Client: The target is an Ig-like domain-containing protein from Nocardiopsis: MKHKRSTFLTTALAAAATAALLHAQPAWADTSCLSVPTDPALSASGTHVSAGARNGCGALTVLWLVRLATPTQPRTIQERALPAGTEGTVHVDCRRTGTHSYQAVVWDPNMMFNRTSSTVTLTC

The starting nanobody, numbered sequentially, is: QVQLVESGGGSVQAGGSLRLSCAASGNITDNMVFGWFRQAPGKEREGVAALIPFIGRTYYADSVKGRFTVSLDNAKNTVYLQMNSLKPEDTALYYCAARDFLRDGGGGDLRDYAYWGQGTQVTVSA

Computed backbone of the complex, before any changes:
Amino acid sequence: MKHKRSTFLTTALAAAATAALLHAQPAWADTSCLSVPTDPALSASGTHVSAGARNGCGALTVLWLVRLATPTQPRTIQERALPAGTEGTVHVDCRRTGTHSYQAVVWDPNMMFNRTSSTVTLTC
Amino acid sequence: QVQLVESGGGSVQAGGSLRLSCAASGNITDNMVFGWFRQAPGKEREGVAALIPFIGRTYYADSVKGRFTVSLDNAKNTVYLQMNSLKPEDTALYYCAARDFLRDGGGGDLRDYAYWGQGTQVTVSA
Repeated sequence: MKHKRSTFLTTALAAAATAALLHAQPAWADTSCLSVPTDPALSASGTHVSAGARNGCGALTVLWLVRLATPTQPRTIQERALPAGTEGTVHVDCRRTGTHSYQAVVWDPNMMFNRTSSTVTLTC
Repeated sequence: QVQLVESGGGSVQAGGSLRLSCAASGNITDNMVFGWFRQAPGKEREGVAALIPFIGRTYYADSVKGRFTVSLDNAKNTVYLQMNSLKPEDTALYYCAARDFLRDGGGGDLRDYAYWGQGTQVTVSA
């Protein structure tokens, strides 16, 4: 019942996805003042990995881009301050690093909750 | 697959100090976040402090900032909550909890913490 109705919405383009309804994964996760960060992605030149987020909370937060460790290279963390009510991106130079898994994370100012991107494996 | 066991609770007079311990065992990873929560009788469970070893940060609720300190002994997989300048309003059952730093937490709800201890009682008399 749920997802078959999504095909009805090809004429409505962007709005179609919500029809399946019934019932719904628990929605309480969607009340966060933080956006889910974008999945890390390579730049067009293949030299950097980037992710973005929006801070709808009332105070300063931090967006992190994590490149996970491999047997030959240590984990790295890049951070970007996100003032209240702003959005932004964080970048890391990935030249000569090869294949790594990446994840973006943003935490609320009181560090009681977070939003996290998918983990993405990228070769640079 | 993580077990958490709190200890160190007890009774003290206002102005006193206690140190709580949370021994973690099982499948502990570098991504773990440790949180301390408390629940007073008739009230909802609330966050007190968090320790995020992955990024080297600690965080505190405003009501305890400057009085409580959370720390980790990696060799023992034990998280501590040092509680100083205790007040009667700090009286509660204190819980240690754990979650993965990199897992999406959604709305900042207690359900974000996958592992919980059984709690240790702290009582502060006037």

Consultant: All structures and outcomes here are computed predictions, untested by experiment.

Client: What does D109G/D112S do in CDR3?

Consultant: Binder Asp109 has no steady contact, and Asp112 grazes target Phe113. The predicted effect is positive, so both mutations are carried forward. The binder repositions, with Gly109 brushing target Phe113 and Ser112 brushing target Met112. Shedding charge beside these hydrophobic residues may help, though neither mutation can be credited alone.

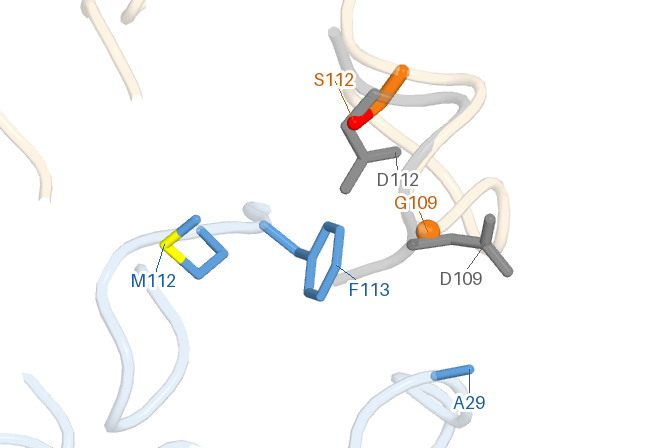
D109G/D112S near target Ala29, Met112 and Phe113, with old side chains gray, new ones orange and target residues blue. Only one of the repeated predictions is pictured each time, with dashes for its possible hydrogen bonds; only those that persist from model to model count as bonds in the text.

Client: And S112Y/Y113W on top of that?

Consultant: Binder Ser112 lightly touches target Met112, while Tyr113 grazes target Met111 and Met112. Computed binding goes down sharply. Neither new ring finds a steady partner, and binder Val33 leaves target Trp107. The pair may be too bulky here.

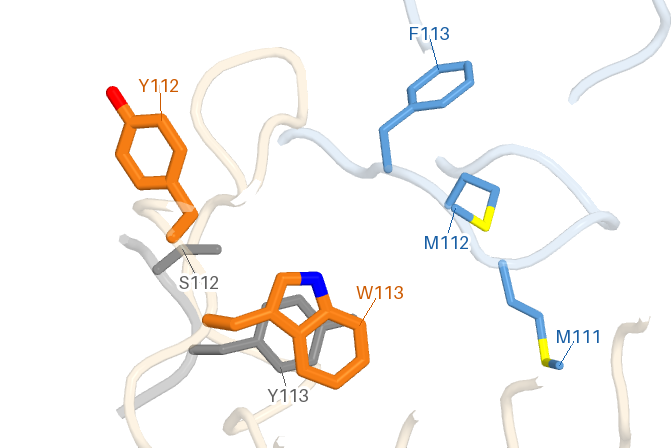
S112Y/Y113W with target Met111, Met112 and Phe113.

Client: What about Y113Q alone?

Consultant: This replaces the tyrosine skimming target Met111 and Met112, and brings a large predicted loss. Glutamine makes no lasting contact, and the binder moves. The tyrosine may position it more than such light contacts suggest.

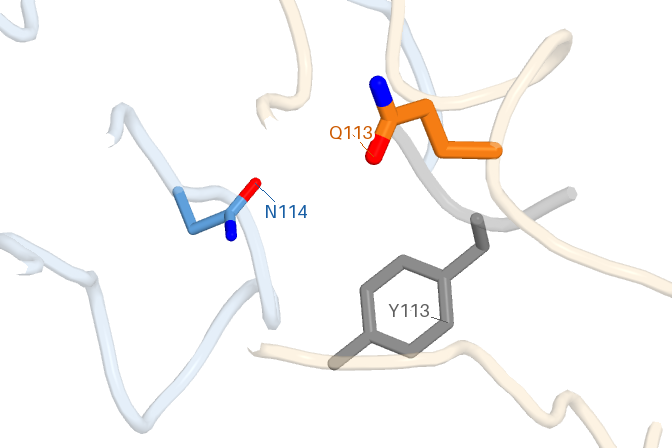
Y113Q with target Asn114.

Client: How does R57L fare in CDR2?

Consultant: Binder Arg57 forms a salt bridge with target Glu79. The predicted effect is strongly negative. Leucine settles against target Trp107 and Pro109 in an altered pose, but hydrophobic contact apparently cannot replace the charge pair.

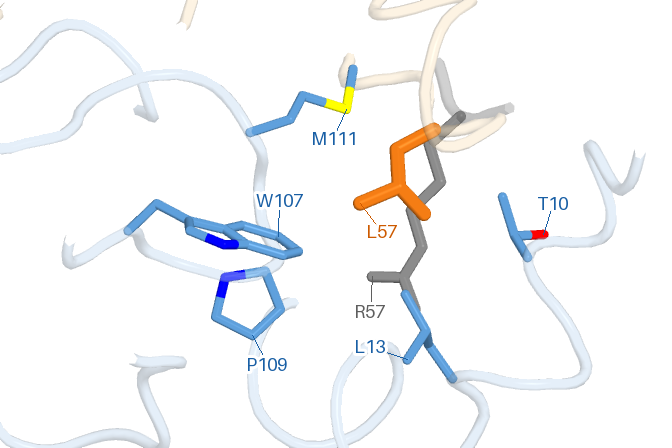
R57L with target Thr10, Leu13, Trp107, Pro109 and Met111.

Client: What happens with S112M?

Consultant: Binder Ser112 only brushes target Met112. Computed binding falls steeply. The new methionine lies against target Met112, Phe113 and Asn114, but binder Val33 loses target Trp107. A larger side chain here may make local contacts by displacing the rest of the binder.

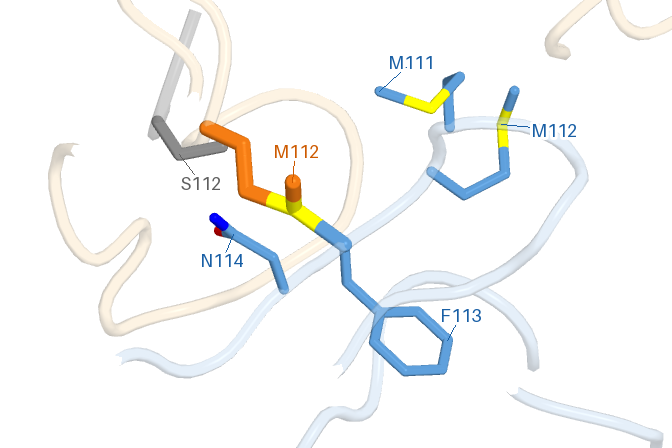
S112M with target Met111, Met112, Phe113 and Asn114.

Client: And Y59L in CDR2?

Consultant: Binder Tyr59 rests on target Met111. This variant shows a large predicted loss. Leucine reaches target Trp28, Asn110, Met111 and Met112, yet binder Val33 again separates from target Trp107. The rearrangement probably costs more than those contacts return.

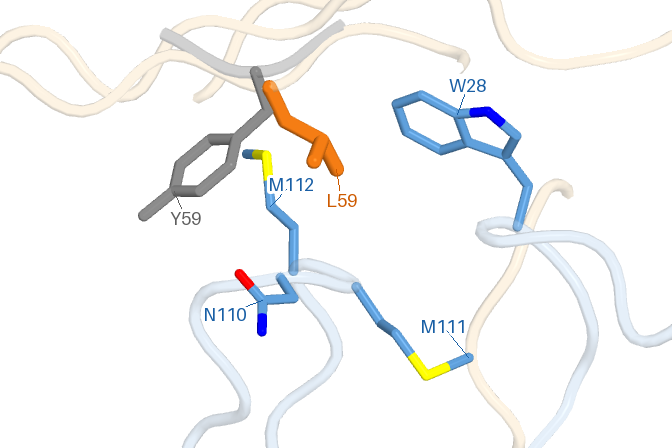
Y59L with target Trp28, Asn110, Met111 and Met112.

Client: What does I52V do?

Consultant: Binder Ile52, in CDR2, also leans on target Met111. Computed binding goes down. Valine keeps that contact, but the binder sits differently, suggesting that isoleucine's extra carbon helps seat it.

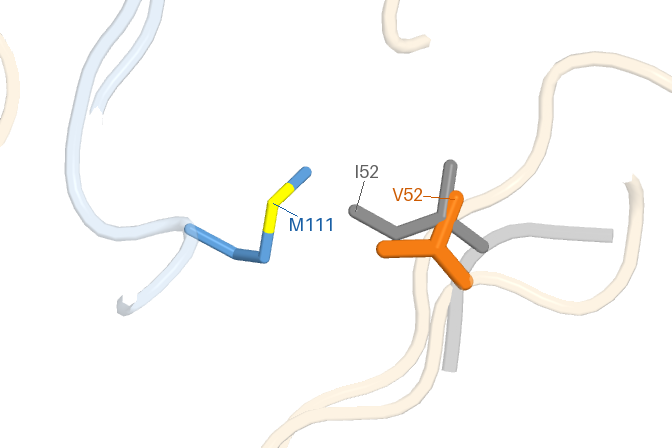
I52V with target Met111.

Client: How about R99K in CDR3?

Consultant: Binder Arg99 lies against target Trp107 and hydrogen-bonds to target Asn114. There is a predicted gain, making this the best design so far. Lysine keeps the hydrogen bond and gives up Trp107, which binder Ala50 and Ile52 now contact. Its smaller charged group may leave room for that repacking.

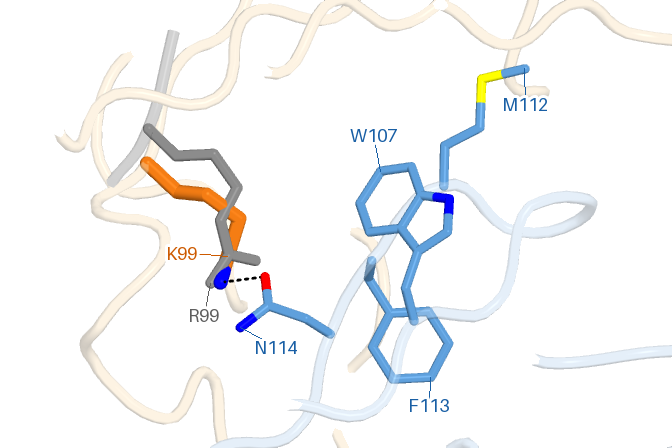
R99K with target Trp107, Met112, Phe113 and Asn114.

Client: And the same swap at R103K?

Consultant: Binder Arg103 just reaches target Asn114 and Thr116. Computed binding is essentially unchanged, so arginine stays. Lysine makes the same faint contacts, implying little need for arginine's particular shape.

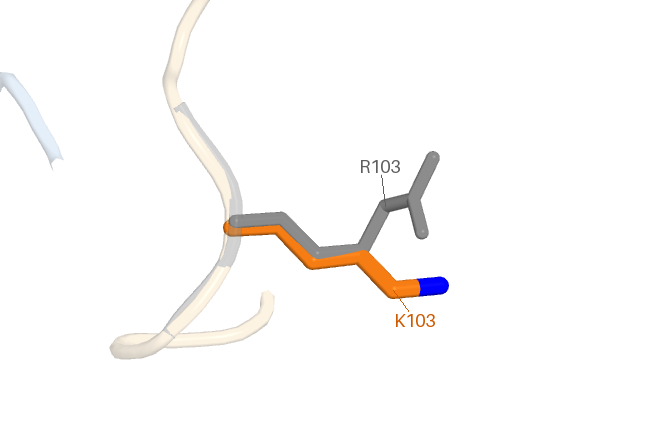
R103K, with no target residue close enough to draw.

Client: What comes of L102M/D104N?

Consultant: Binder Leu102 contacts target Gln103 and bonds to it through its backbone. Binder Asp104 forms a salt bridge with target Arg115 and a hydrogen bond with target Thr116's backbone. The predicted effect is negative. Methionine keeps Gln103 and adds target Val66, while asparagine has a backbone bond to Thr116 but no salt bridge. Lost charge is a plausible cause, though the mutations are not separated.

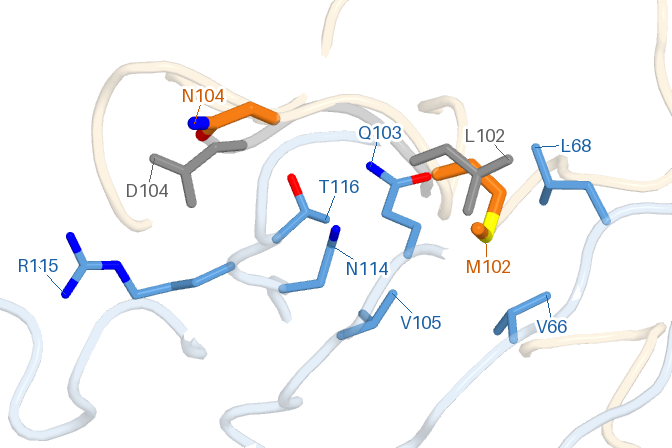
L102M/D104N with target Val66, Gln103, Arg115 and Thr116 among the residues drawn.

Client: What about I28T in CDR1?

Consultant: Binder Ile28 has no stable partner on the target. The predicted effect is neutral, and the mutation is not kept. Threonine finds no partner either, which probably explains the indifference.

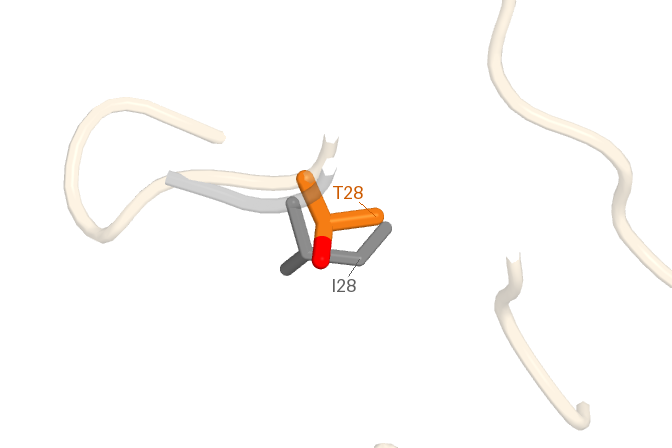
I28T, with no target residue near enough to show.

Client: And F101L in CDR3?

Consultant: Binder Phe101 sits against target Trp64 and Val105, with its backbone bonded to target Asn114 and Thr116. Computed binding holds level, and phenylalanine remains. Leucine preserves these contacts, so an aromatic ring seems unnecessary in this pose.

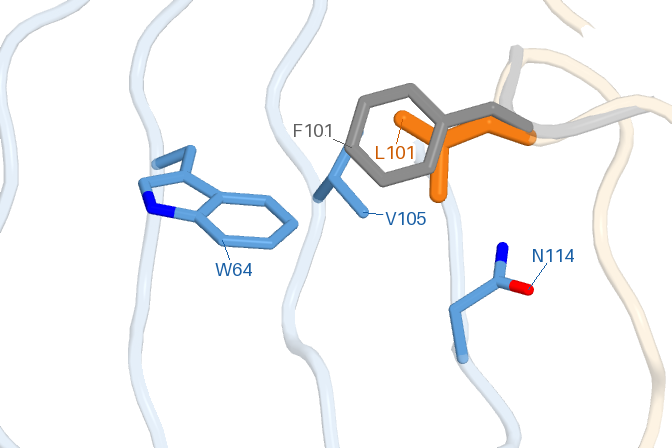
F101L with target Trp64, Val105 and Asn114.

Client: How does Y59T fare?

Consultant: In the best design so far, Tyr59 now contacts target Trp64, Trp107 and Pro109. Computed binding goes up, and the mutation is carried forward. Threonine hydrogen-bonds to target Asn110's backbone and nestles against that residue and Met111. As the binder resettles, its Asp30 and Asn31 reach target Pro74 and Thr72, respectively. A short side chain with a hydroxyl may suit this loop better than tyrosine or leucine, although the leucine variant lacks R99K.

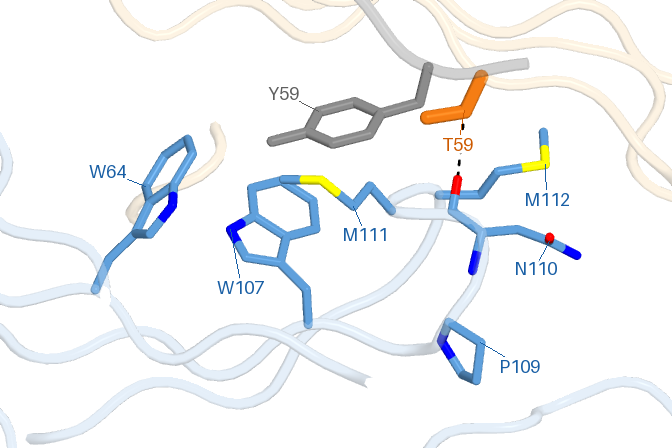
Y59T with target Trp64, Trp107, Pro109, Asn110, Met111 and Met112.

Client: What does F101M/Y113V do?

Consultant: Binder Phe101 now touches target Trp64, Pro74, Ile77 and Trp107. Binder Tyr113 rests on target Met112 and Phe113, hydrogen-bonding to the former's backbone. The predicted loss is large. Methionine keeps both tryptophans but loses Pro74 and Ile77, valine has no steady contact, and the binder shifts. Either mutation could be responsible.

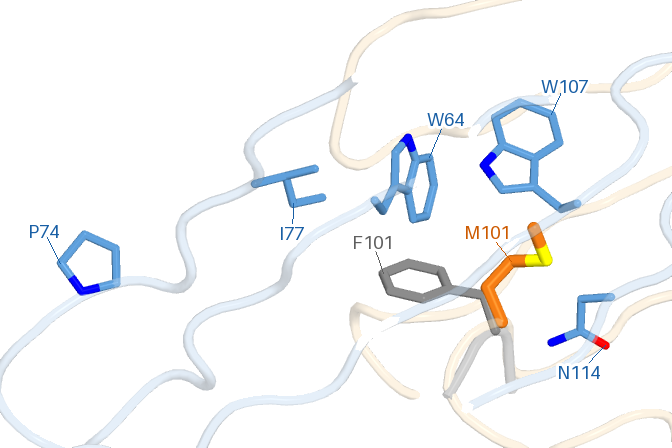
F101M with target Trp64, Pro74, Ile77, Trp107 and Asn114.

Client: How about L110I?

Consultant: Binder Leu110, in CDR3, contacts target Trp28 and Phe113. There is no clear predicted gain or loss, so leucine stays. Isoleucine retains only Phe113, suggesting that the Trp28 contact is dispensable or offset by new contacts elsewhere.

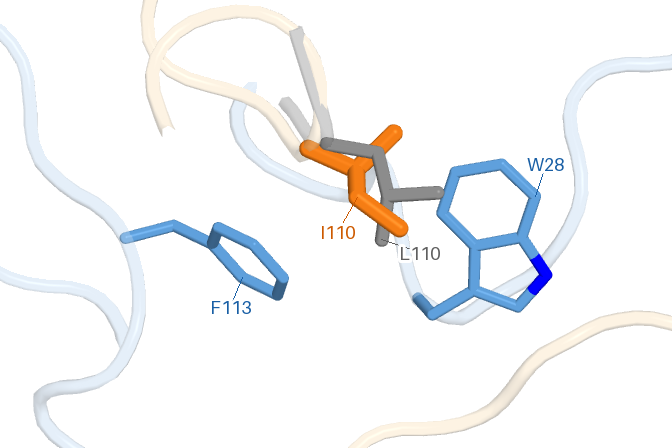
L110I with target Trp28 and Phe113.

Client: And R111Q?

Consultant: Binder Arg111 makes no persistent target contact. Computed binding hardly moves, and arginine is retained. Glutamine merely skims target Gln25, probably too lightly to matter.

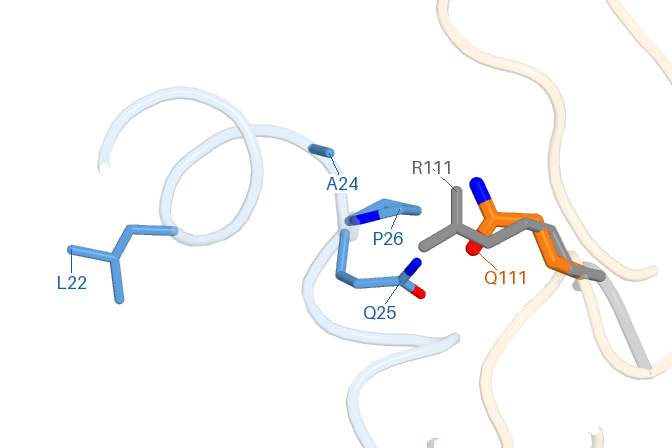
R111Q with target Leu22, Ala24, Gln25 and Pro26.

Client: Which design is best overall?

Consultant: The one carrying Y59T/R99K/D109G/D112S, with a large predicted gain over the start and a confidently modelled interface: QVQLVESGGGSVQAGGSLRLSCAASGNITDNMVFGWFRQAPGKEREGVAALIPFIGRTTYADSVKGRFTVSLDNAKNTVYLQMNSLKPEDTALYYCAAKDFLRDGGGGGLRSYAYWGQGTQVTVSA

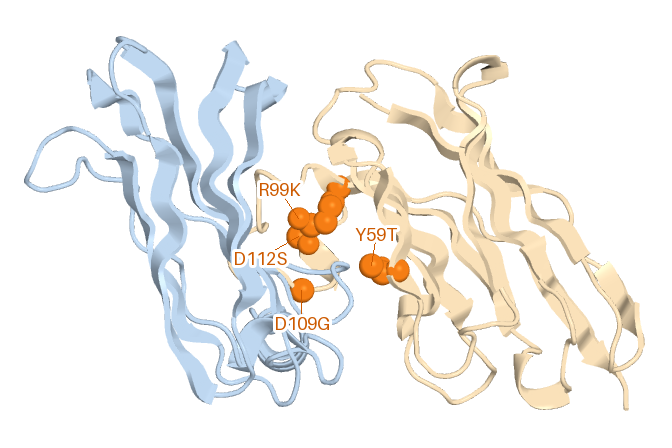
The final complex, with the target pale blue, the binder pale orange and side chains that differ from the start as orange spheres.

Client: What does this target want from a binder?

Consultant: The predictions favor hydrophobic cover for two patches. Binder Val33, Ile52, Phe54, Ile55 and Phe101 cover the surface around target Trp64, Pro74, Ile77 and Trp107. Binder Phe37, Ala50, Leu110 and Tyr113 meet the target loop at Met112 and Phe113. Isoleucine is preferred to valine at binder position 52, while 110 accepts isoleucine and 101, at least before Y59T, accepts leucine.

They also favor polar anchors: binder Arg57 with target Glu79, Asp104 with target Arg115, Lys99 with target Asn114, and Thr59 with target Asn110's backbone. The binder's backbone at 101 and 102 adds bonds to target Asn114 and Gln103. Small, uncharged residues at binder 109 and 112 are favored as a pair.

The predictions argue against removing the salt bridges, adding bulk at binder 112, putting leucine at 59 or replacing Tyr113. Extra local contacts are a poor guide, since several variants gain them while the binder shifts and computed binding goes down.